Designing a minibinder against an ArsR family regulator

The site on this ArsR family transcriptional regulator from Serinicoccus hydrothermalis is a largely helical surface where leucines and alanines lie among charged residues. A binder must cover the nonpolar patches, which offer few hydrogen bonds to steer it, without stranding nearby charges away from water. All structures and binding effects here are computed, not measured.

Target sequence: MMNRLGRAMADPTRSRILMTLLERPAYPAELARDLDLTRSNVSNHLACLRDCGIVVGEPEGRQTRYEITDAHLARALNALVETTLAVDEDAPCLDPACPVQGCCESAGEMR

Starting binder, 67 residues: SPGRLAFIRGQLEQTLARFPHLDPELERMAREVREAINAGDSRRAIERLEDFAEKLKEKVKAAKANN

Computed backbone of the complex, before any changes:
Amino acid sequence: MMNRLGRAMADPTRSRILMTLLERPAYPAELARDLDLTRSNVSNHLACLRDCGIVVGEPEGRQTRYEITDAHLARALNALVETTLAVDEDAPCLDPACPVQGCCESAGEMR
Amino acid sequence: SPGRLAFIRGQLEQTLARFPHLDPELERMAREVREAINAGDSRRAIERLEDFAEKLKEKVKAAKANN
């Protein structure tokens, strides 16, 4: 089943591709293989990201190596990923003025 | 570009869905990202997103350290 993986992987397929590129440049074939995605699915997402200016493709022989183009954007995305990992089970309530216990969750939190 | 701005908006909103209750500082910073997007200012939107993301990271770490 995918309950726990589903929560950790609630991000769109494009976000999974981005997380890989945050670690290192990559080729479409590597992304498809490593993420268990079709080559055409990966290529479509990379084309979208490239057209949006998020990644750049550098031709290397028969393949194109992709990487994130903007260092500030990469730092922002890395911080968001680190934060998501830090709260992989539940997000803390960050509103100190919240009058209701457990307002940041269903019913199982700080009561 | 319009694509970059749409991407930044998506990342912000996806994050906000994970943290539905933010303190006023984080709410203000999220609003600043949206304002940069609405102004069509990609550079400012990226910088405001970085500020928001770093501050969110700080507050989450502080909240977990305090238990």

The binder meets the target mainly through its first and third helices. Each variant is built on the current lead, initially the starting design, and compared with it. Mutations are always in the binder.

1. Variant Lys61Met is predicted to be an improved binder. Lys61, on helix 3, has no lasting contact with the target, whereas methionine rests against the target's Glu82 and Ala86. The flexible, uncharged side chain probably extends the buried surface. This variant becomes the current lead.

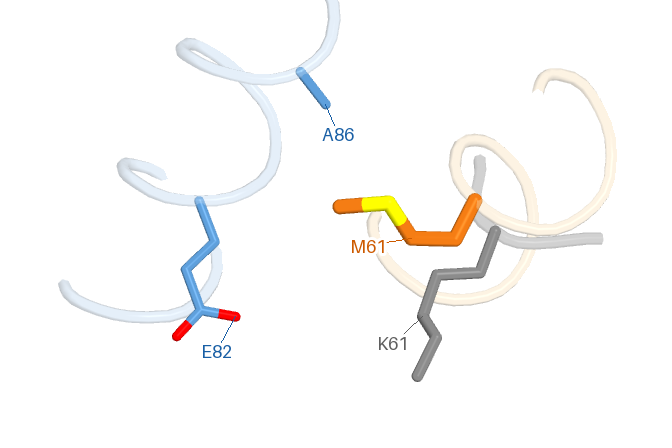
Lys61Met beside target Glu82 and Ala86, with the old side chain gray, the new one orange and target residues blue, as in all close-ups. Only one of the repeated predictions is pictured each time, with dashes for its possible hydrogen bonds; only those that persist from model to model count as bonds in the text.

2. Following Ile46Ser, predicted affinity falls sharply. Ile46, on helix 3, lies against the target's His72 and Leu73, and with serine no reliable binding arrangement emerges. A small polar group presumably cannot replace that hydrocarbon cover. Ile46 stays.

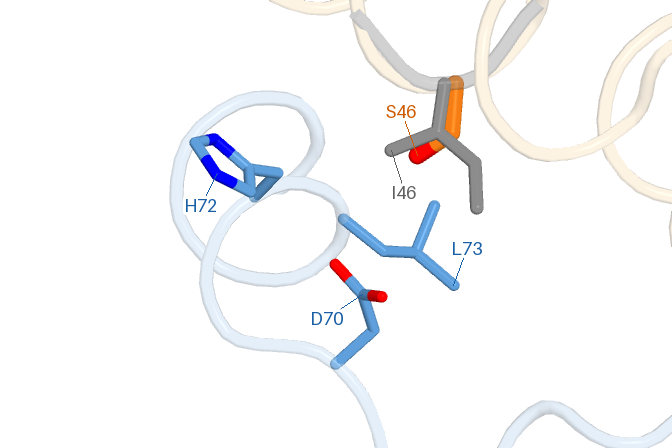
Ile46Ser, overlaid on the earlier pose, with target Asp70, His72 and Leu73.

3. With Ala6Arg and Lys64Leu in place, the binder is expected to bind better. Leu64, late in helix 3, gives up the lysine's hydrogen bond to the backbone of target Ala86 but contacts both Ala86 and Val87. On helix 1, Ala6 grazes target Met9, while Arg6 only brushes Gln101 to Cys103. The binder shifts, and its Ile46 reaches target Asp70. Leucine suits its nonpolar neighbours, but the credit cannot be divided. Both mutations join the current lead.

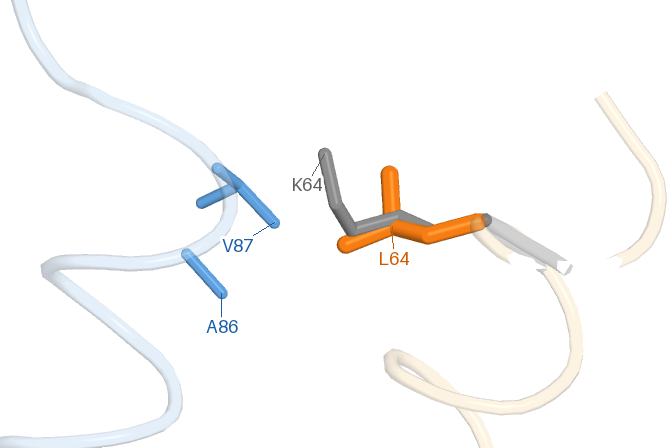
Lys64Leu near target Ala86 and Val87, with the old binder overlaid on the new pose.

4. If the binder takes on Phe7Leu and Ala53Val, its engagement will likely be severely impaired. Phe7, on helix 1, sits among the target's Leu18, Ile54, Leu77 and Cys103, and Ala53, on helix 3, faces target Ala76 and Leu80. The variant has no dependable pose. Leucine may underfill one space, valine may crowd the other, or both. Neither is kept.

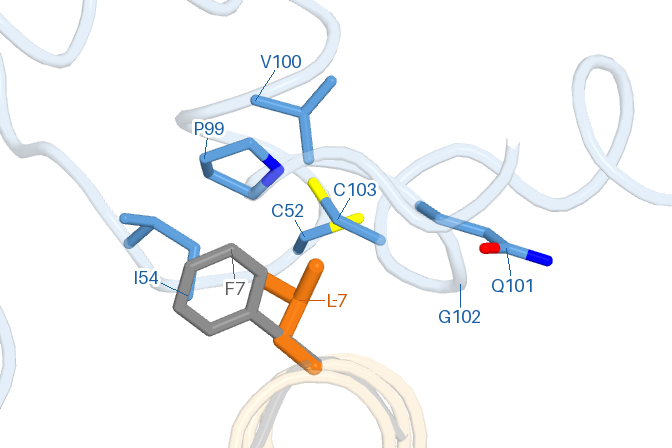
Phe7Leu, overlaid on the earlier pose, with target Cys52, Ile54 and Pro99 to Cys103.

5. Modelled binding after Gly3Glu and Ile46Leu is worse than that of the current lead. Glu3 settles against target Cys52, which the glycine hardly reaches. Leu46 keeps target Asp70 and Leu73 but loses His72, now met by binder Glu47. Isoleucine's branching may fit better, although the new glutamate could also be responsible. The lead is unchanged.

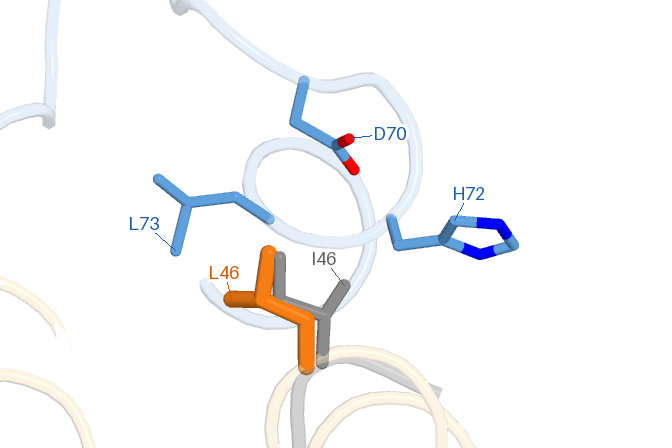
Ile46Leu with target Asp70, His72 and Leu73.

6. The variant carrying Arg4Leu and Arg18Lys, both on helix 1, is predicted to bind about as tightly as the current lead. Leu4 keeps the backbone hydrogen bond to target Cys52 but loses the arginine's bonds to Gly53 and Thr69. Lys18 retains the salt bridge to target Asp88 and, as the binder shifts, lies against Thr84 and Val87. Gains and losses may cancel, and the pair is not adopted.

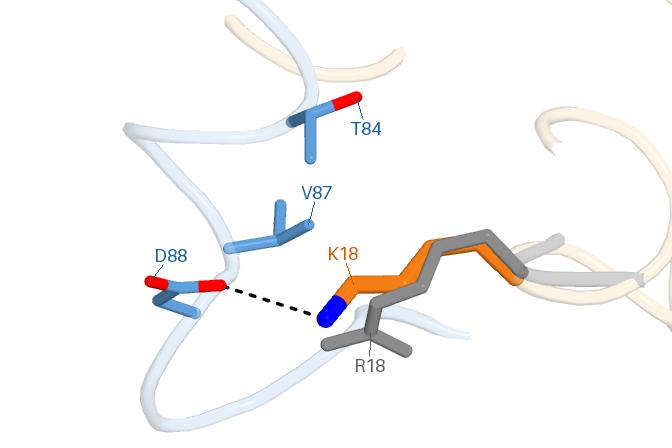
Arg18Lys near target Thr84, Val87 and Asp88, with the old binder overlaid on the new pose.

7. Variant Arg18Lys, on its own, behaves in the model as an equivalent binder. Lysine pairs with target Asp88 as arginine does and also touches Thr84, suggesting that either positive side chain serves. Binder Gln11 and Gln14 gain hydrogen bonds to the backbone of target Cys93, with no evident benefit. Arg18 remains.

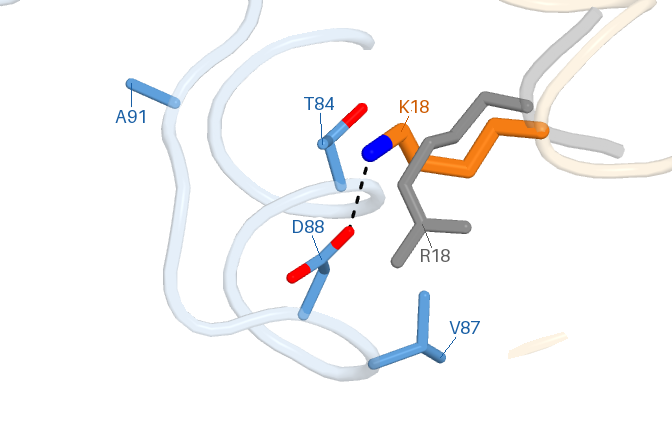
Arg18Lys with target Thr84, Val87, Asp88 and Ala91.

8. Computed affinity drops steeply following Gln14Asn and Leu49Trp. Gln14, on helix 1, only skims the target's Asp95, Cys98 and Pro99, while Leu49, on helix 3, sits on target Ala76. The variant finds no convincing pose. An indole ring may be too bulky between the helices, though its effect is not isolated. Both are discarded.

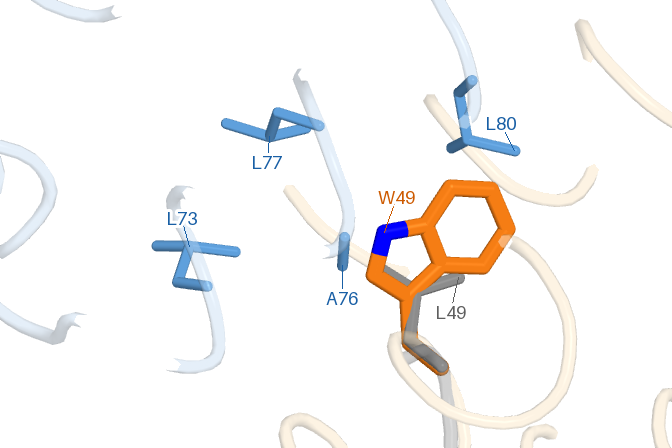
Leu49Trp, overlaid on the earlier pose, with target Leu73, Ala76, Leu77 and Leu80.

9. With Arg4Leu and Gly40Met, the binder is predicted to bind better. Leu4 again keeps the backbone bond to target Cys52 while dropping those to Gly53 and Thr69. Position 40, in a loop, has no persistent target contact before or after, and binder Lys57 gains packing against target Glu82. These contacts do not explain the improvement, and neither mutation is tested alone. Both enter the current lead.

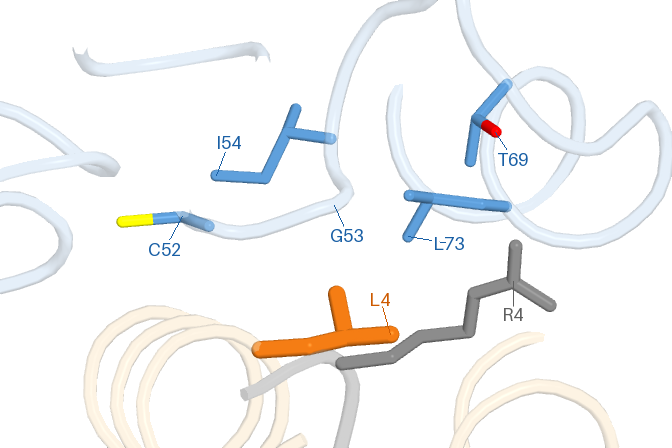
Arg4Leu with target Cys52, Gly53, Ile54, Thr69 and Leu73.

10. Should the binder acquire Phe7Ser and Ala53Trp, its engagement is expected to be greatly impaired. Serine removes the ring that contacts target Leu18, Ile54, Leu77 and Val100, while tryptophan puts a large ring where a methyl meets target Ala76 and Leu80. No credible pose results. A cavity, a clash or both could account for this, and the lead stands.

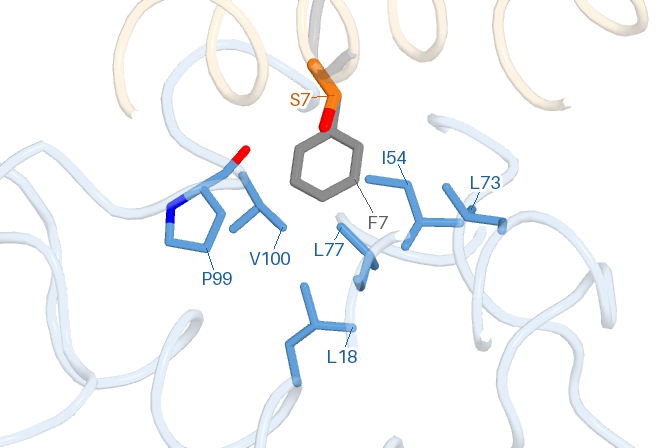
Phe7Ser, overlaid on the earlier pose, with target Leu18, Ile54, Leu73, Leu77, Pro99 and Val100.

11. Predicted binding after Leu49Asp is far worse than that of the current lead. Leucine covers target Ala76, and with aspartate the model cannot place the binder reliably. Burying a carboxylate against a methyl group strips away its water without supplying a partner, a likely cause here. Leu49 is retained.

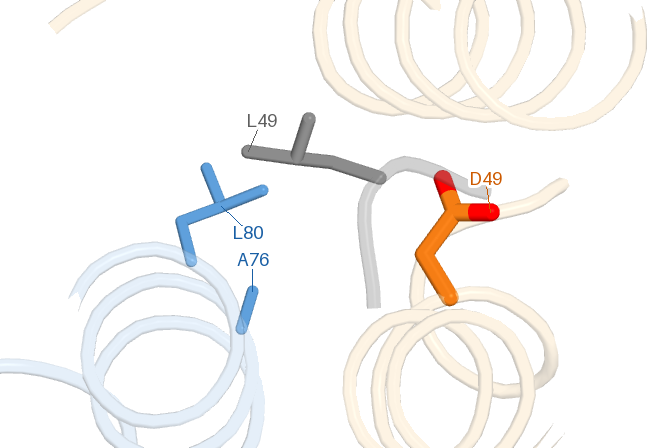
Leu49Asp, overlaid on the earlier pose, with target Ala76 and Leu80.

12. The Lys57Pro variant is expected to bind less tightly than the current lead. Lys57 lies along target Ala79 and Glu82 and forms a salt bridge with the latter, whereas proline merely grazes Thr83. Binder Phe52 gains target Leu80, but binder Thr15, Glu50 and Met61 lose packing. Proline lacks a backbone NH and may distort helix 3, so the cost need not reflect charge alone. Lys57 stays.

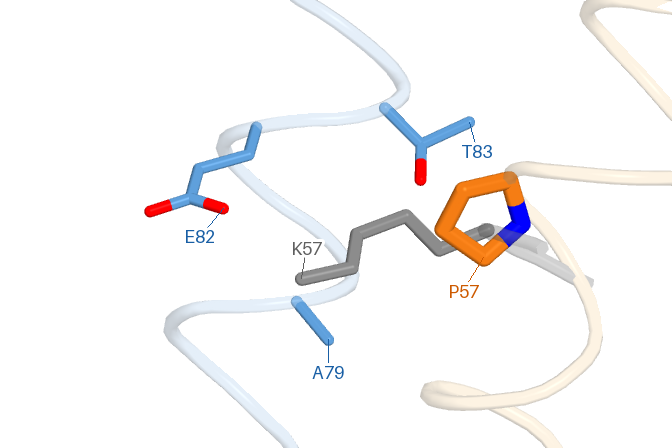
Lys57Pro with target Ala79, Glu82 and Thr83.

13. Variant Ala53Thr with Leu64Ile is modelled as a binder equivalent to the current lead. Thr53 loses target Leu80 but stays on Ala76 and hydrogen-bonds to its backbone, perhaps offsetting the added bulk. Ile64 touches target Ala86, as leucine does. Elsewhere, binder Glu54 gains target Ala79 and binder Gln11 leaves target Leu77. Neither mutation is carried forward.

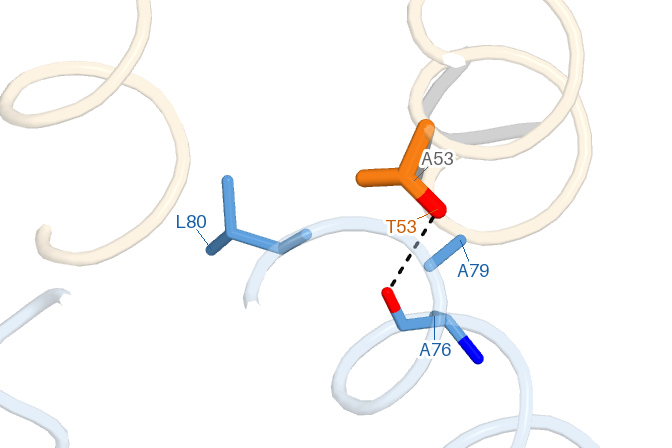
Ala53Thr with target Ala76, Ala79 and Leu80.

14. Following Phe19Leu and Glu50Trp, predicted affinity decreases greatly. Phe19, in a loop, covers target Thr83 and Val87, contacts that leucine does not sustain. Trp50, on helix 3, still lies against target His72, Arg75 and Ala76 but lacks the glutamate's hydrogen bond to His72 and salt bridge to Arg75. Binder Lys57 and Met61 also lose packing, and new contacts from binder Phe52 and Val60 apparently do not compensate. Either mutation could dominate, and both are dropped.

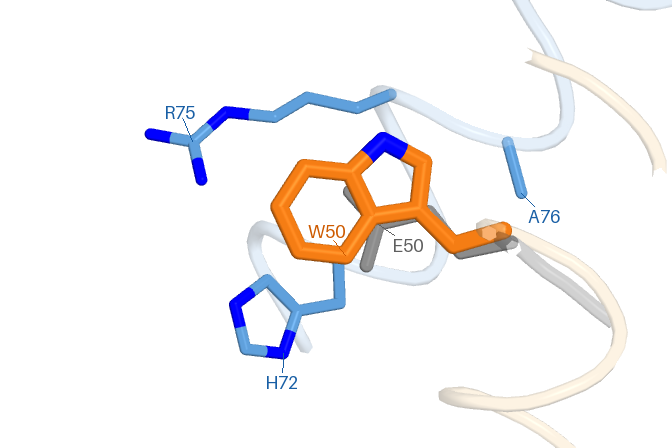
Glu50Trp with target His72, Arg75 and Ala76.

15. With Arg43Gln and Leu49Ile, both on helix 3, the binder is computed to bind worse. Neutral glutamine loses the arginine's salt bridge to target Asp70, and Ile49 scarcely reaches target Ala76. The binder shifts, its Phe7 meeting target Met9 and its Lys57 losing packing on Glu82. Lost charge pairing and altered shape are both plausible causes. The lead is unchanged.

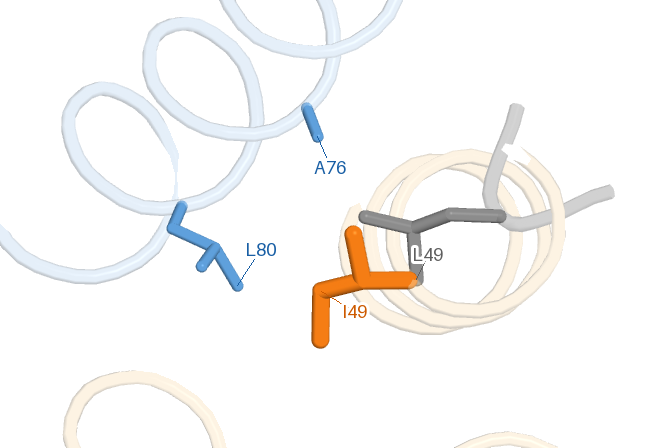
Leu49Ile with target Ala76 and Leu80.

16. If the binder takes on Phe7Trp, its engagement will likely be preserved. Tryptophan keeps target Ile54, trades Leu18, Leu77 and Val100 for Leu73 and Pro96, and hydrogen-bonds to the backbone of Leu94. Binder Leu4, Ile8 and Arg18 also gain contacts. The region seems to accept a larger aromatic ring without rewarding it, so Phe7 stays.

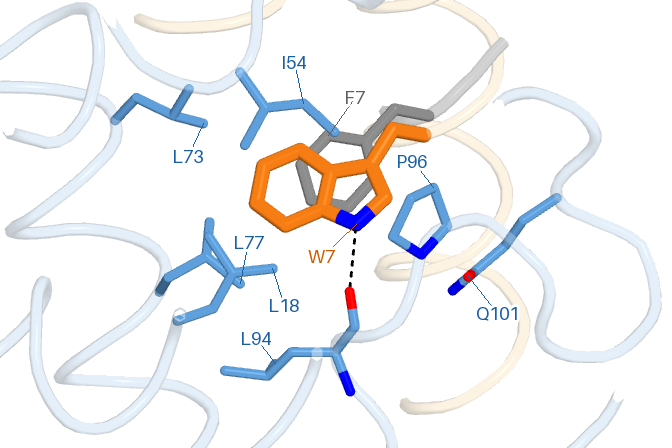
Phe7Trp with target Leu18, Ile54, Leu73, Leu77, Leu94, Pro96 and Gln101.

17. Modelled binding after Phe7His is weaker than that of the current lead. Histidine holds on to target Ile54 but loses Leu18, Leu77 and Val100, and binder Lys57 loses packing on target Glu82. Aromaticity seems insufficient when the ring is smaller and more polar. The mutation is not kept.

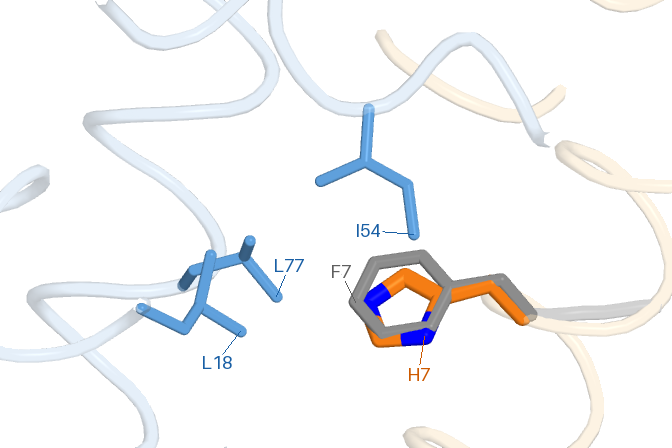
Phe7His near target Leu18, Ile54 and Leu77, with the old binder overlaid on the new pose.

18. The Ala53Val variant is predicted to bind less tightly than the current lead. Valine keeps target Leu80 but exchanges Ala76 for Ala79, the binder shifts, and its Arg18 leaves target Thr84. Valine is about threonine's size but cannot make its hydrogen bond, so the bulk may go uncompensated. The loss is milder than in variant 4, hinting that Phe7Leu contributes there, although the leads differ. Ala53 stays.

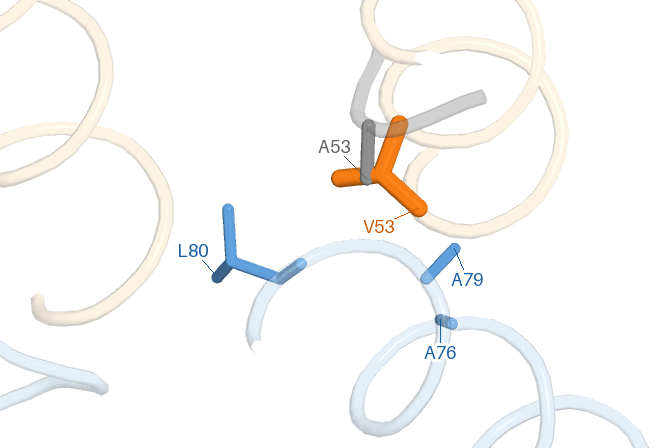
Ala53Val with target Ala76, Ala79 and Leu80.

The best design overall is variant 9, which carries Arg4Leu, Ala6Arg, Gly40Met, Lys61Met and Lys64Leu. It is predicted to bind far better than the starting design, and its interface is modelled with confidence.

Final sequence: SPGLLRFIRGQLEQTLARFPHLDPELERMAREVREAINAMDSRRAIERLEDFAEKLKEKVMAALANN

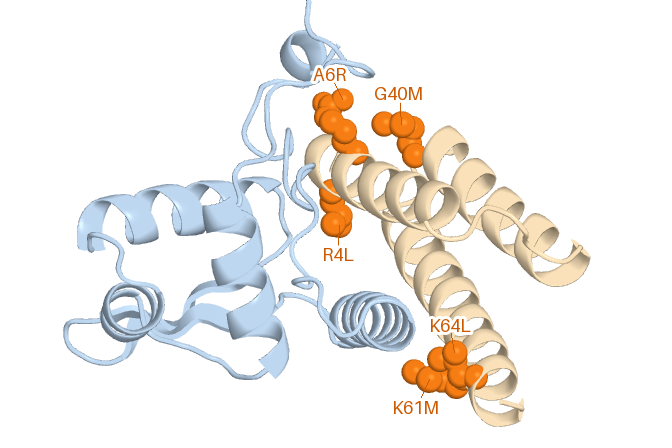
The final complex, with the target pale blue, the binder pale orange and side chains that differ from the start as orange spheres.

The predictions favor a closely fitted nonpolar core. Binder position 7 suits a large hydrophobic ring, phenylalanine or tryptophan, near target Ile54. Isoleucine at 46 and leucine at 49 cover target Leu73 and Ala76, and position 53 suits alanine, with threonine apparently tolerated. Further along, the models favor methionine at 61 and, less certainly, leucine or isoleucine at 64, beside target Ala86.

Around this core, the favored design pairs binder Arg18 (or lysine) with target Asp88, Arg43 with Asp70, Glu50 with Arg75 and Lys57 with Glu82, and keeps Phe19 on target Thr83 and Val87. The separate worth of these contacts is untested. The predictions argue against serine at 46, aspartate at 49, histidine at 7, valine at 53 and proline at 57. On the weaker evidence of paired mutations, they also discourage shrinking position 7 or placing tryptophan at 49, 50 or 53.